# Computed mutational trials of an antibody Fv against a phage protein

The target was a phage protein, of which the sequence shown may be a single domain. The binder was an antibody Fv with a heavy and a light chain.

Target sequence: MQVIKIEYEVTDHKLGGNYHFTEIAANVDAAVAYLEKNFTGLVDVTTDTVDYSDNPPVRVYHHTKERVDEDGDWDYPRETKIELYFEEVIE

Starting binder, heavy then light chain: VH: EVKLLESGPGLVQPSQTLSLTCTVSGFPSKLYADSWVRQPPGKGLEWIAAIYFNGITEYNSALKSRLSINRDTSKSQVFLKMNSLQTEDTAIYFCTRTNLELDISYWGPGTMVTVSS VL: DIQMTQSPPSLSASLGDKVTITCQASQDIYKDLAWYQQKPGKAPRQLIRYASDSNLGTPSRFSGSGSGRDFSFSISNVASEDIASYYCLQDLHGYTFGAGTKLEIK

Modelled complex:
């Protein structure tokens, strides 16, 4: 059975650290609809991404949630990279 | 559809420990914060505690010595423990979850807690 | 903790009036402020997020503005269904509600 694995890499400068999450969607359309429901301003960078692995991502998105510190400088951003992969489920 | 539901003891006696549970369903995001908020009868909203998707916690400084917030992510549950209850802790206790990317908050209906001898 | 000073504590308005509620933060909170409506016996409802962004389903007569430390929430063309208490909430560091504003229609 083939499904979509959604891989998240989140760097949060307010909370500190780098976080990885995985979710499963039935297909690409379902994964995209889910992401559009939970993020505003996703940037599709699939065509700008080079991946030489045997299983390159079907889609790659970037998102930045900006925060500005008390002096008006850029601070506390949350940066999210999202990759969609075809995944085989062992029976 | 996102749903939150609080459960708790209703009536408790002074000096006892309050234990509340919030169960969340239908929430589609991994980037969230869960909070407990209380409202004494006829008074305003008071934030109590929060727990983030990464496990970091924050507490209202005035209550911190009596509070513990925890979670079970596999059951999508958030727990609040408050020690040394007094009558002024009588309030409706709400659970809320915020989508940290959209800044949208979802609220439960609240559960009434009465602290009385 | 960040303190939120909300004014006024109560308002009495006629139908069709414009009313304004303010919140002042004890420190710069950028735009990390939301506005909530609470009708008697109900859970709070978020109307405005990120100081000025209306949630889906928020009537256009509700608006928010401000950044830094000074924030405003306005209801234009006040209607009878607007009878409620209104709260600001900062969410930059922890969470702090303003004391609330009770709106009554005369």
């Amino acid at each position: 059975m083939q499904v979509i694995k959604i891989e998240y890499e989140v760097t949060d400068h307010k909370l500190g650290g780098n976080y990885h999450f995985t979710e499963i969607a039935a297909n690409v359309d379902a994964a995209v609809a889910y992401l559009e429901k939970n993020f505003t301003g996703l940037v599709d960078v699939t065509t700008d991404t080079v991946d030489y692995s045997d299983n390159p991502p079907v889609r790659v998105y970037h998102h930045t949630k900006e925060r500005v510190d008390e002096d008006g400088d850029w601070d506390y951003p949350r940066e999210t990279k999202i990759e969609l992969y075809f995944e085989e489920v062992i029976e | 559809e996102v749903k939150l539901l609080e459960s708790g003891p209703g009536l408790v006696q002074p000096s006892q420990t309050l234990s509340l549970t919030c169960t969340v369903s239908g929430f589609p995001s991994k980037l969230y914060a869960d909070s407990w908020v209380r409202q004494p009868p006829g008074k305003g909203l008071e934030w109590i505690a929060a727990i983030y998707f990464n496990g970091i916690t924050e507490y209202n400084s005035a209550l911190k010595s009596r509070l513990s917030i925890n979670r079970d992510t596999s059951k999508s549950q958030v727990f609040l423990k408050m020690n040394s209850l007094q009558t002024e802790d009588t309030a409706i206790y709400f659970c809320t979850r915020t989508n940290l990317e959209l800044d949208i908050s979802y609220w439960g209906p609240g559960t009434m807690v009465t602290v009385s001898s | 903790d960040i303190q939120m000073t909300q004014s006024p504590p109560s308002l009495s308005a006629s139908l069709g009036d414009k009313v304004t509620i303010t919140c002042q933060a004890s420190q710069d909170i950028y735009k990390d402020l939301a506005w909530y409506q609470q009708k008697p016996g109900k859970a709070p409802r978020q109307l405005i997020r990120y100081a000025s962004d209306s949630n889906l389903g928020t009537p256009s007569r509700f608006s928010g503005s401000g950044s830094g430390r000074d924030f405003s929430f306005s209801i234009s063309n006040v209607a009878s269904e607007d009878i409620a208490s209104y709260y600001c909430l900062q969410d930059l560091h922890g969470y702090t509600f303003g004391a609330g504003t009770k709106l009554e229609i005369k």

Structures and binding effects in this document are computational inferences; none was observed in an experiment. Residues are numbered sequentially along each chain as shown, not by an antibody numbering scheme.

## The heavy-chain loops: CDR-H1, CDR-H2 and CDR-H3

**Trial 1.** Swapped into the working design, which was then the starting binder, the heavy Pro28Leu/Leu102Arg mutation was predicted to impair binding to the target. Heavy Pro28, in CDR-H1, had packed against target Tyr34 and hydrogen-bonded to it through its backbone. Heavy Leu102, in CDR-H3, had packed on target Asn38 and Phe39. For the variant, the model could not place either new side chain reliably, so there were no new contacts to compare. Exchanging a greasy leucine for a charged arginine beside Phe39 may have been unfavorable, but the two changes were made together and their effects cannot be separated. The working design stayed as it was.

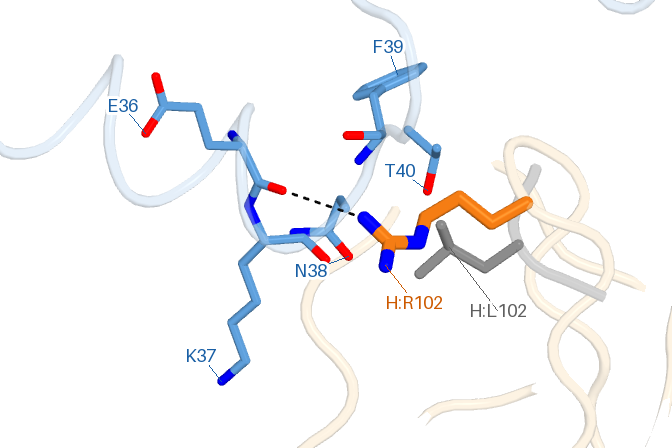
Close-up of heavy Leu102Arg near target Lys37, Asn38 and Phe39, with the old side chain in gray, the new one in orange and the target's residues in blue. Each close-up shows one of several predicted models, with close polar atoms joined by dashes; the discussion ignores those that don't recur across predictions.

**Trial 2.** Regarding the target, the heavy Asn54Trp variant was predicted to be about as good a binder as the working design. Asn54, in CDR-H2, had hydrogen-bonded to target Tyr19 and packed on it. Trp54 gave up that hydrogen bond but kept the packing on Tyr19 and added packing on target Leu15. Nearby, heavy Phe53 lost its contacts with Leu15 and Tyr19, and heavy Leu31 lost its contact with Val10. The likely reading is an even trade, with tryptophan's large aromatic surface making up for the lost polar contact. The mutation was not carried forward.

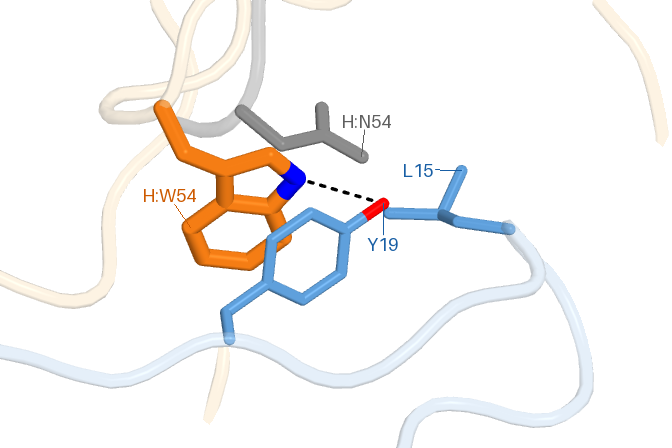
Close-up of heavy Asn54Trp beside target Leu15 and Tyr19.

**Trial 3.** Heavy Lys30Pro was tried, and binding to the target rose, per the model. Lys30, in CDR-H1, had packed on target Phe21 and on Glu23, a residue of opposite charge. Pro30 kept Phe21, left Glu23, and gained Tyr8, Tyr34, Asn38 and Phe39. Elsewhere, light Asp32 formed a salt bridge with target Arg67, while a few contacts of heavy Leu31, heavy Phe53 and light Tyr30 disappeared. An uncharged, nonpolar residue probably suited this largely aromatic patch better than lysine did. Pro30 was carried forward into the working design.

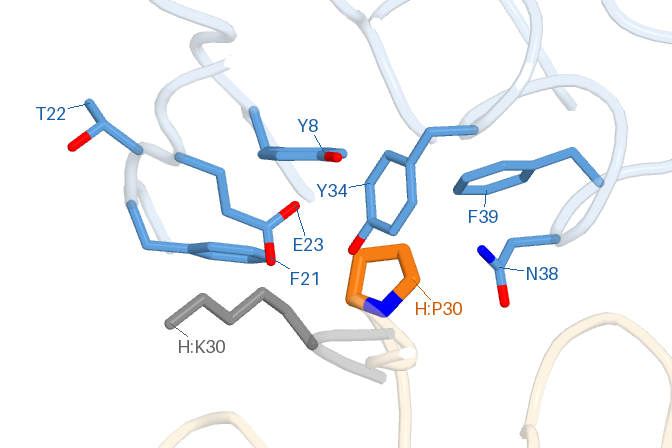
Close-up of heavy Lys30Pro with target Tyr8, Phe21, Glu23, Tyr34, Asn38 and Phe39.

## CDR-L3 and the start of CDR-H1

**Trial 4.** If light Leu92Ala were tested, it would be expected to come out behind the working design. Leu92, in CDR-L3, hydrogen-bonded to target Lys14 through its backbone and packed on target Tyr76 with its side chain. Ala92 kept the backbone bond but lost the packing, as might be expected of so small a side chain. In the same model, heavy Pro30 also lost its contacts with Tyr34, Asn38 and Phe39, although small contacts returned for heavy Leu31, heavy Phe53 and light Tyr30. Leu92 was retained.

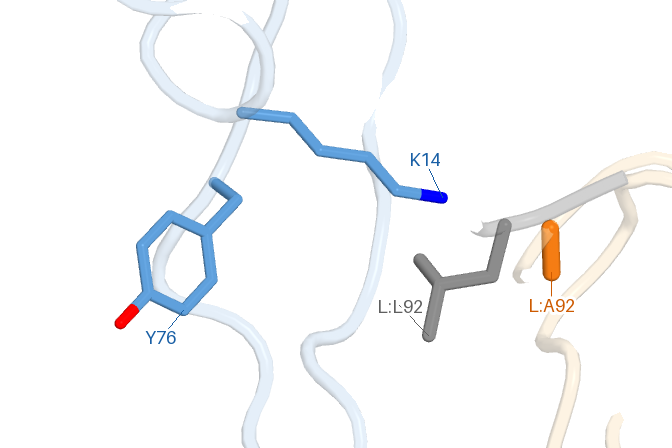
Close-up of light Leu92Ala with target Lys14 and Tyr76.

**Trial 5.** Once heavy Pro28Ser was made, the interaction with the target was predicted to be preserved much as in the working design. By this stage Pro28 was only lightly in touch with target Tyr34 and Asn38. Ser28 made a backbone hydrogen bond to Asn38, while heavy Phe27 lost its packing on target Lys37 and light Asp32 lost its packing on Arg67. These small gains and losses may have roughly cancelled. Pro28 was kept.

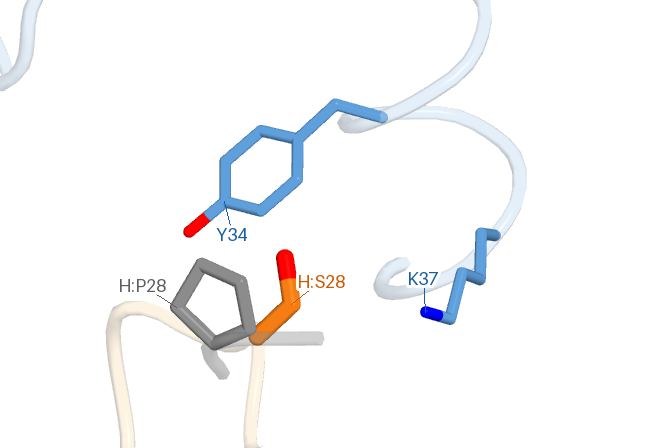
Close-up of heavy Pro28Ser near target Tyr34 and Lys37.

**Trial 6.** Entry — heavy Phe27Leu, binder against the target: a predicted improvement on the working design. Phe27, at the start of CDR-H1, had packed on target Lys37, and Leu27 packed on the same residue. The swap replaced an aromatic side chain with a smaller aliphatic one, but no listed contact changed, so the contacts do not explain the gain. Leu27 joined Pro30 in the working design.

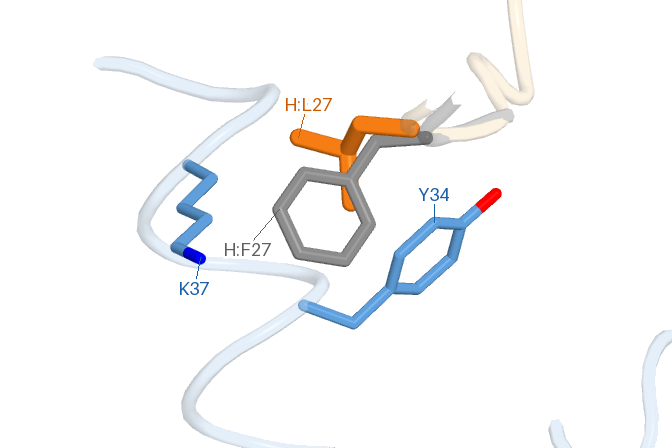
Close-up of heavy Phe27Leu with target Tyr34 and Lys37.

**Trial 7.** Swapped into the working design, the heavy Pro30Lys mutation, which restored the starting residue at that position, was predicted to impair binding to the target by a wide margin. Pro30 had been packing on target Tyr8, Phe21, Tyr34, Asn38 and Phe39. Lys30 packed only on Phe21 and Glu23, the same pair it had touched originally. Heavy Leu27 also lost Lys37 and heavy Pro28 lost Tyr34, while heavy Phe53 gained Tyr19 and heavy Leu102 gained Phe39. As in the forward change, the likely reason is that a charged side chain made poorer use of the aromatic patch than proline. Pro30 stayed.

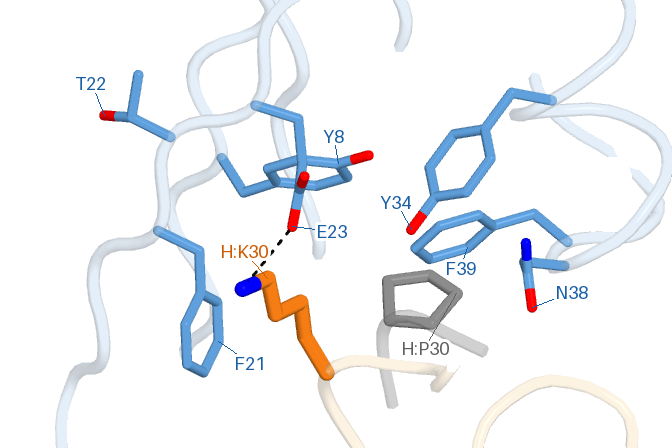
Close-up of heavy Pro30Lys with target Tyr8, Phe21, Glu23, Tyr34, Asn38 and Phe39.

## The light-chain loops and the tip of CDR-H1

**Trial 8.** Regarding the target, the variant carrying heavy Ser29Pro and light Asp32Tyr was predicted to be a better binder than the working design. Heavy Ser29, in CDR-H1, had barely met the target, whereas Pro29 packed on Asn38. Light Asp32, in CDR-L1, had formed a salt bridge with target Arg67. Tyr32 gave up that charge pairing but packed on Arg67 and Asp75 and hydrogen-bonded to Asp75. Heavy Leu27 moved its packing from Lys37 to Tyr34. The broader contact of both new residues may have helped, but the pair was tested only together, so neither can be credited alone. Both were carried forward.

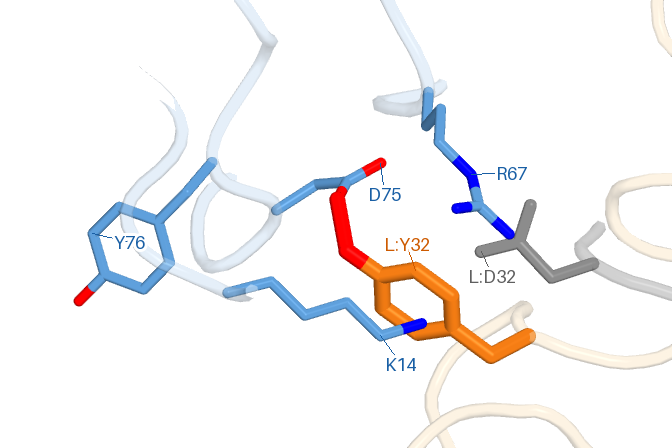
Close-up of light Asp32Tyr with target Arg67 and Asp75.

**Trial 9.** Light Leu92Asn was tried in CDR-L3, and binding to the target rose, per the model. In the working design of this stage, Leu92 made only slight contact with target Lys14. Asn92 formed a backbone hydrogen bond to Lys14, and its side chain hydrogen-bonded to the backbone of target Val68 while packing on that residue. Light Gln27 also gained a hydrogen bond to the backbone of Glu70, and light Asp28 packed on Gly72. A polar side chain able to hydrogen-bond probably served better here than leucine, which cannot. Asn92 entered the working design.

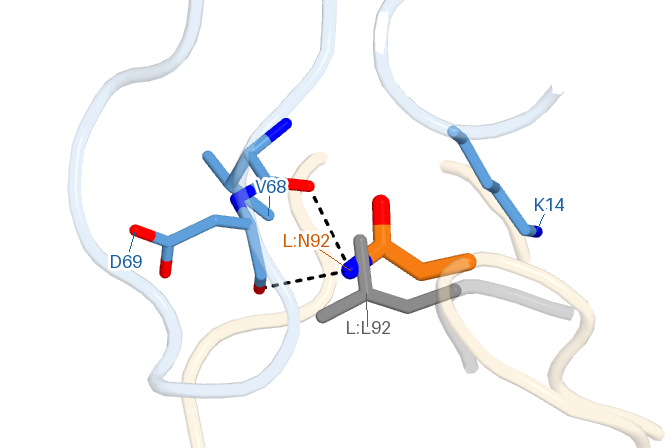
Close-up of light Leu92Asn with target Lys14, Val68 and Asp69, the old binder laid onto the new pose.

**Trial 10.** If light Asp53Ser were tested, it would be expected to come out about level with the working design. Residue 53 lies in CDR-L2, and neither the aspartate nor the serine had a lasting contact with the target. Removing a charge that far from the interface would plausibly matter little. Asp53 was left in place.

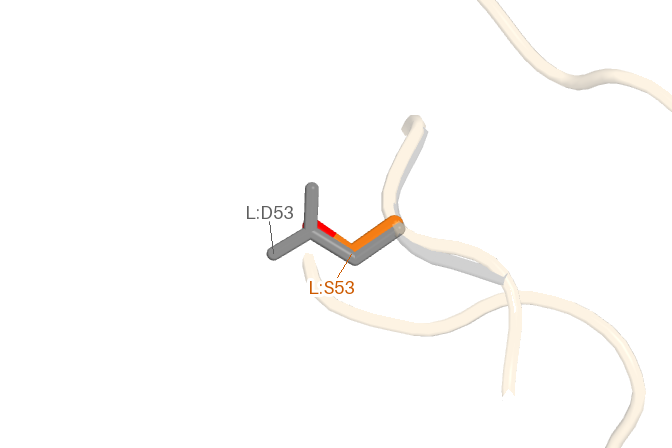
Close-up of light Asp53Ser, with no target residue close enough to be drawn.

## CDR-H3 and its surroundings

**Trial 11.** Once heavy Leu102Thr was made, the interaction with the target was predicted to be preserved, about equal to that of the working design. Leu102 packed on target Asn38 and Phe39, and Thr102 packed on both as well. Heavy Glu101 additionally packed on target His63. Threonine is smaller and more polar than leucine, yet it covered the same two residues, which may be why little changed. Leu102 remained.

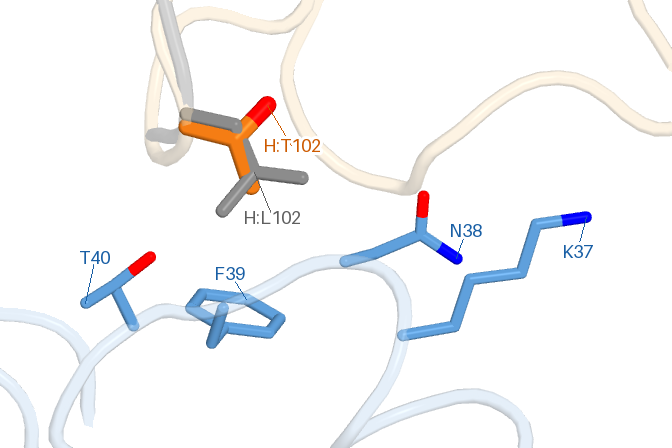
Close-up of heavy Leu102Thr with target Asn38 and Phe39.

**Trial 12.** Entry — heavy Glu101Leu/light Tyr32Arg, binder against the target: a large predicted regression from the working design. Heavy Glu101 had formed a salt bridge with target Arg78, a hydrogen bond to His63 and a backbone hydrogen bond to Lys65, besides packing on Phe39. Leu101 lost all the polar contacts and packed instead on Tyr8, Phe21 and Phe39. Light Tyr32 had packed on Lys65, Glu66 and Arg67 and hydrogen-bonded to the backbone of Glu66; Arg32 sat close to Arg78, a like charge. Losing a negative charge and adding a positive one beside a basic part of the target probably hurt, though the two shares cannot be divided. Neither change was kept.

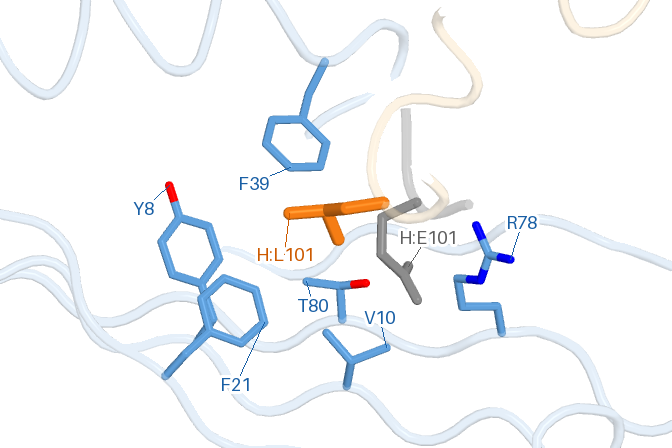
Close-up of heavy Glu101Leu with target Tyr8, Phe21, Phe39 and Arg78, the old binder laid onto the new pose.

**Trial 13.** Swapped into the working design, the heavy Asn54Lys mutation was predicted to impair binding to the target. In CDR-H2, Asn54 now hydrogen-bonded through its side chain to the backbone of target Leu15 and packed on Tyr19. Lys54 kept the packing but not the hydrogen bond, and heavy Phe53 lost its own contact with Tyr19. Unlike the tryptophan tried earlier, lysine gained no packing on Leu15, which may be why the loss went uncompensated. Asn54 was retained.

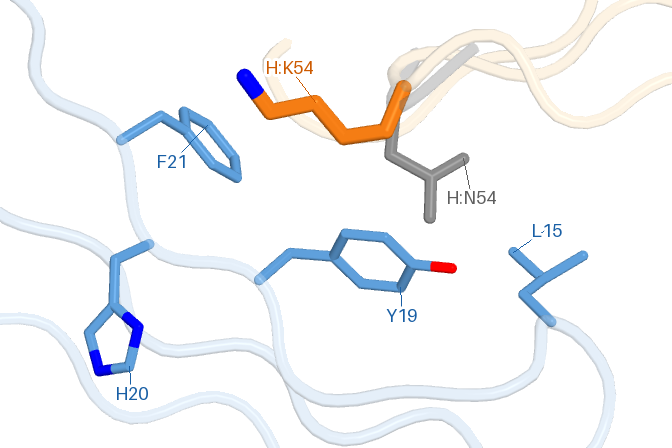
Close-up of heavy Asn54Lys with target Leu15 and Tyr19.

**Trial 14.** Regarding the target, the heavy Leu100Val variant was predicted to be about as good a binder as the working design. Residue 100, in CDR-H3, met target Arg78 through a backbone hydrogen bond, and that bond was present with either side chain. Contacts of heavy Leu31, light Gln27 and light Tyr30 shifted slightly. Because the listed contact did not involve the side chain, trimming it to valine plausibly cost little. Leu100 stayed.

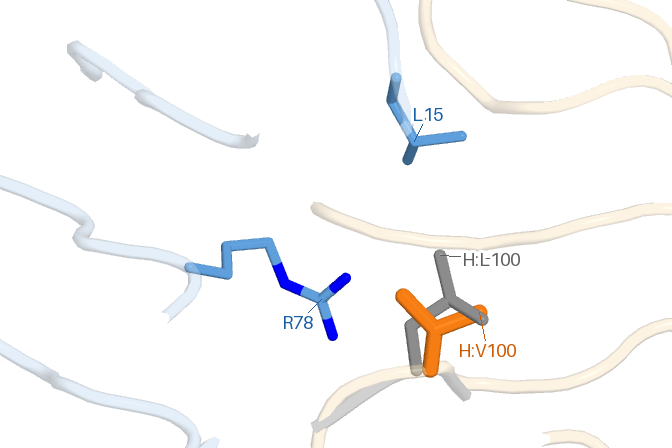
Close-up of heavy Leu100Val with target Leu15 and Arg78.

**Trial 15.** Heavy Ala33Tyr/Leu102Thr was tried, and binding to the target held about steady, per the model. Ala33, in CDR-H1, had no lasting contact with the target, and the much larger Tyr33 found none either. Thr102 kept its packing on Asn38 but not on Phe39, while heavy Glu101 packed on His63 and light Tyr50 on Lys65. These modest exchanges may have balanced out. Neither mutation was carried forward.

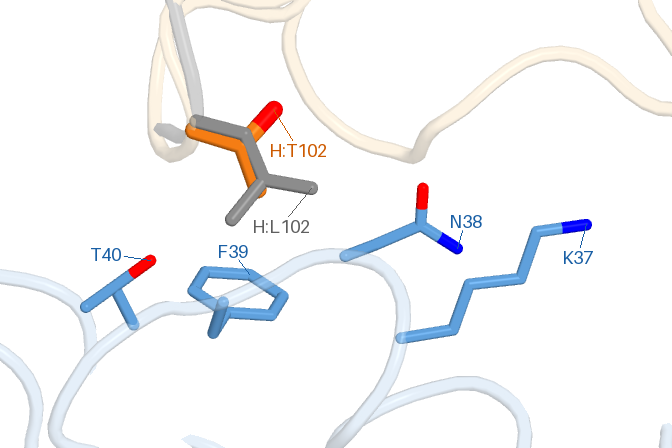
Close-up of heavy Leu102Thr with target Asn38 and Phe39.

## The final complex

The overall best was the working design reached in Trial 9, carrying heavy Phe27Leu, Ser29Pro and Lys30Pro with light Asp32Tyr and Leu92Asn. It was predicted to bind far better than the starting binder.

Final binder, heavy then light chain: VH: EVKLLESGPGLVQPSQTLSLTCTVSGLPPPLYADSWVRQPPGKGLEWIAAIYFNGITEYNSALKSRLSINRDTSKSQVFLKMNSLQTEDTAIYFCTRTNLELDISYWGPGTMVTVSS VL: DIQMTQSPPSLSASLGDKVTITCQASQDIYKYLAWYQQKPGKAPRQLIRYASDSNLGTPSRFSGSGSGRDFSFSISNVASEDIASYYCLQDNHGYTFGAGTKLEIK

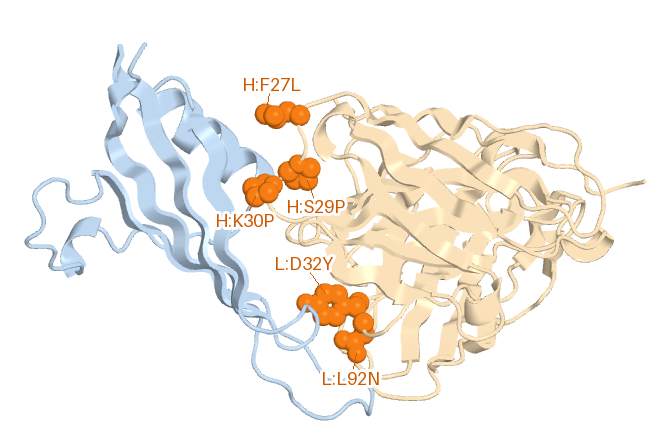
The whole final complex, with the target in pale blue, the binder in pale orange and the side chains that differ from the start as orange spheres.

## What this target wants from a binder

The predictions favor a compact, nonpolar CDR-H1 against the target's aromatic patch. Heavy position 30 gave the clearest lesson: proline was preferred to lysine in both directions, reaching Tyr8, Phe21, Tyr34 and Phe39. Leucine was favored over phenylalanine at heavy 27, for reasons the contacts do not show. Position 28 accepted serine, and proline at 29 was supported only alongside light Tyr32.

In CDR-H2, heavy 54 favored a side chain that hydrogen-bonds near Leu15 and Tyr19, or a broad aromatic one that packs on both; lysine was disfavored. Its neighbor Phe53 packed on Val10, Leu15, Tyr19 and Phe21 in the final model, but was never varied.

In CDR-H3, an acidic residue at heavy 101 appears valuable facing His63 and Arg78, and Asp103 formed a salt bridge with Lys65. The first was tested only in a double mutant and the second not at all. Heavy 102 tolerated leucine or threonine, while arginine there fared worse in a pair. Heavy 100 accepted leucine or valine.

On the light chain, position 92 favored asparagine, which hydrogen-bonded to the backbone of Val68; alanine had fallen behind leucine in an earlier background. Position 32 appears to suit tyrosine beside Lys65, Glu66 and Arg67, though every test of it came with a second change.

The main thing to avoid is a misplaced positive charge: lysine at heavy 30 or 54 was disfavored on its own, and arginine at heavy 102 or light 32 is suspect. Changes at heavy 33 and light 53, which lacked lasting target contacts, offered no predicted gain.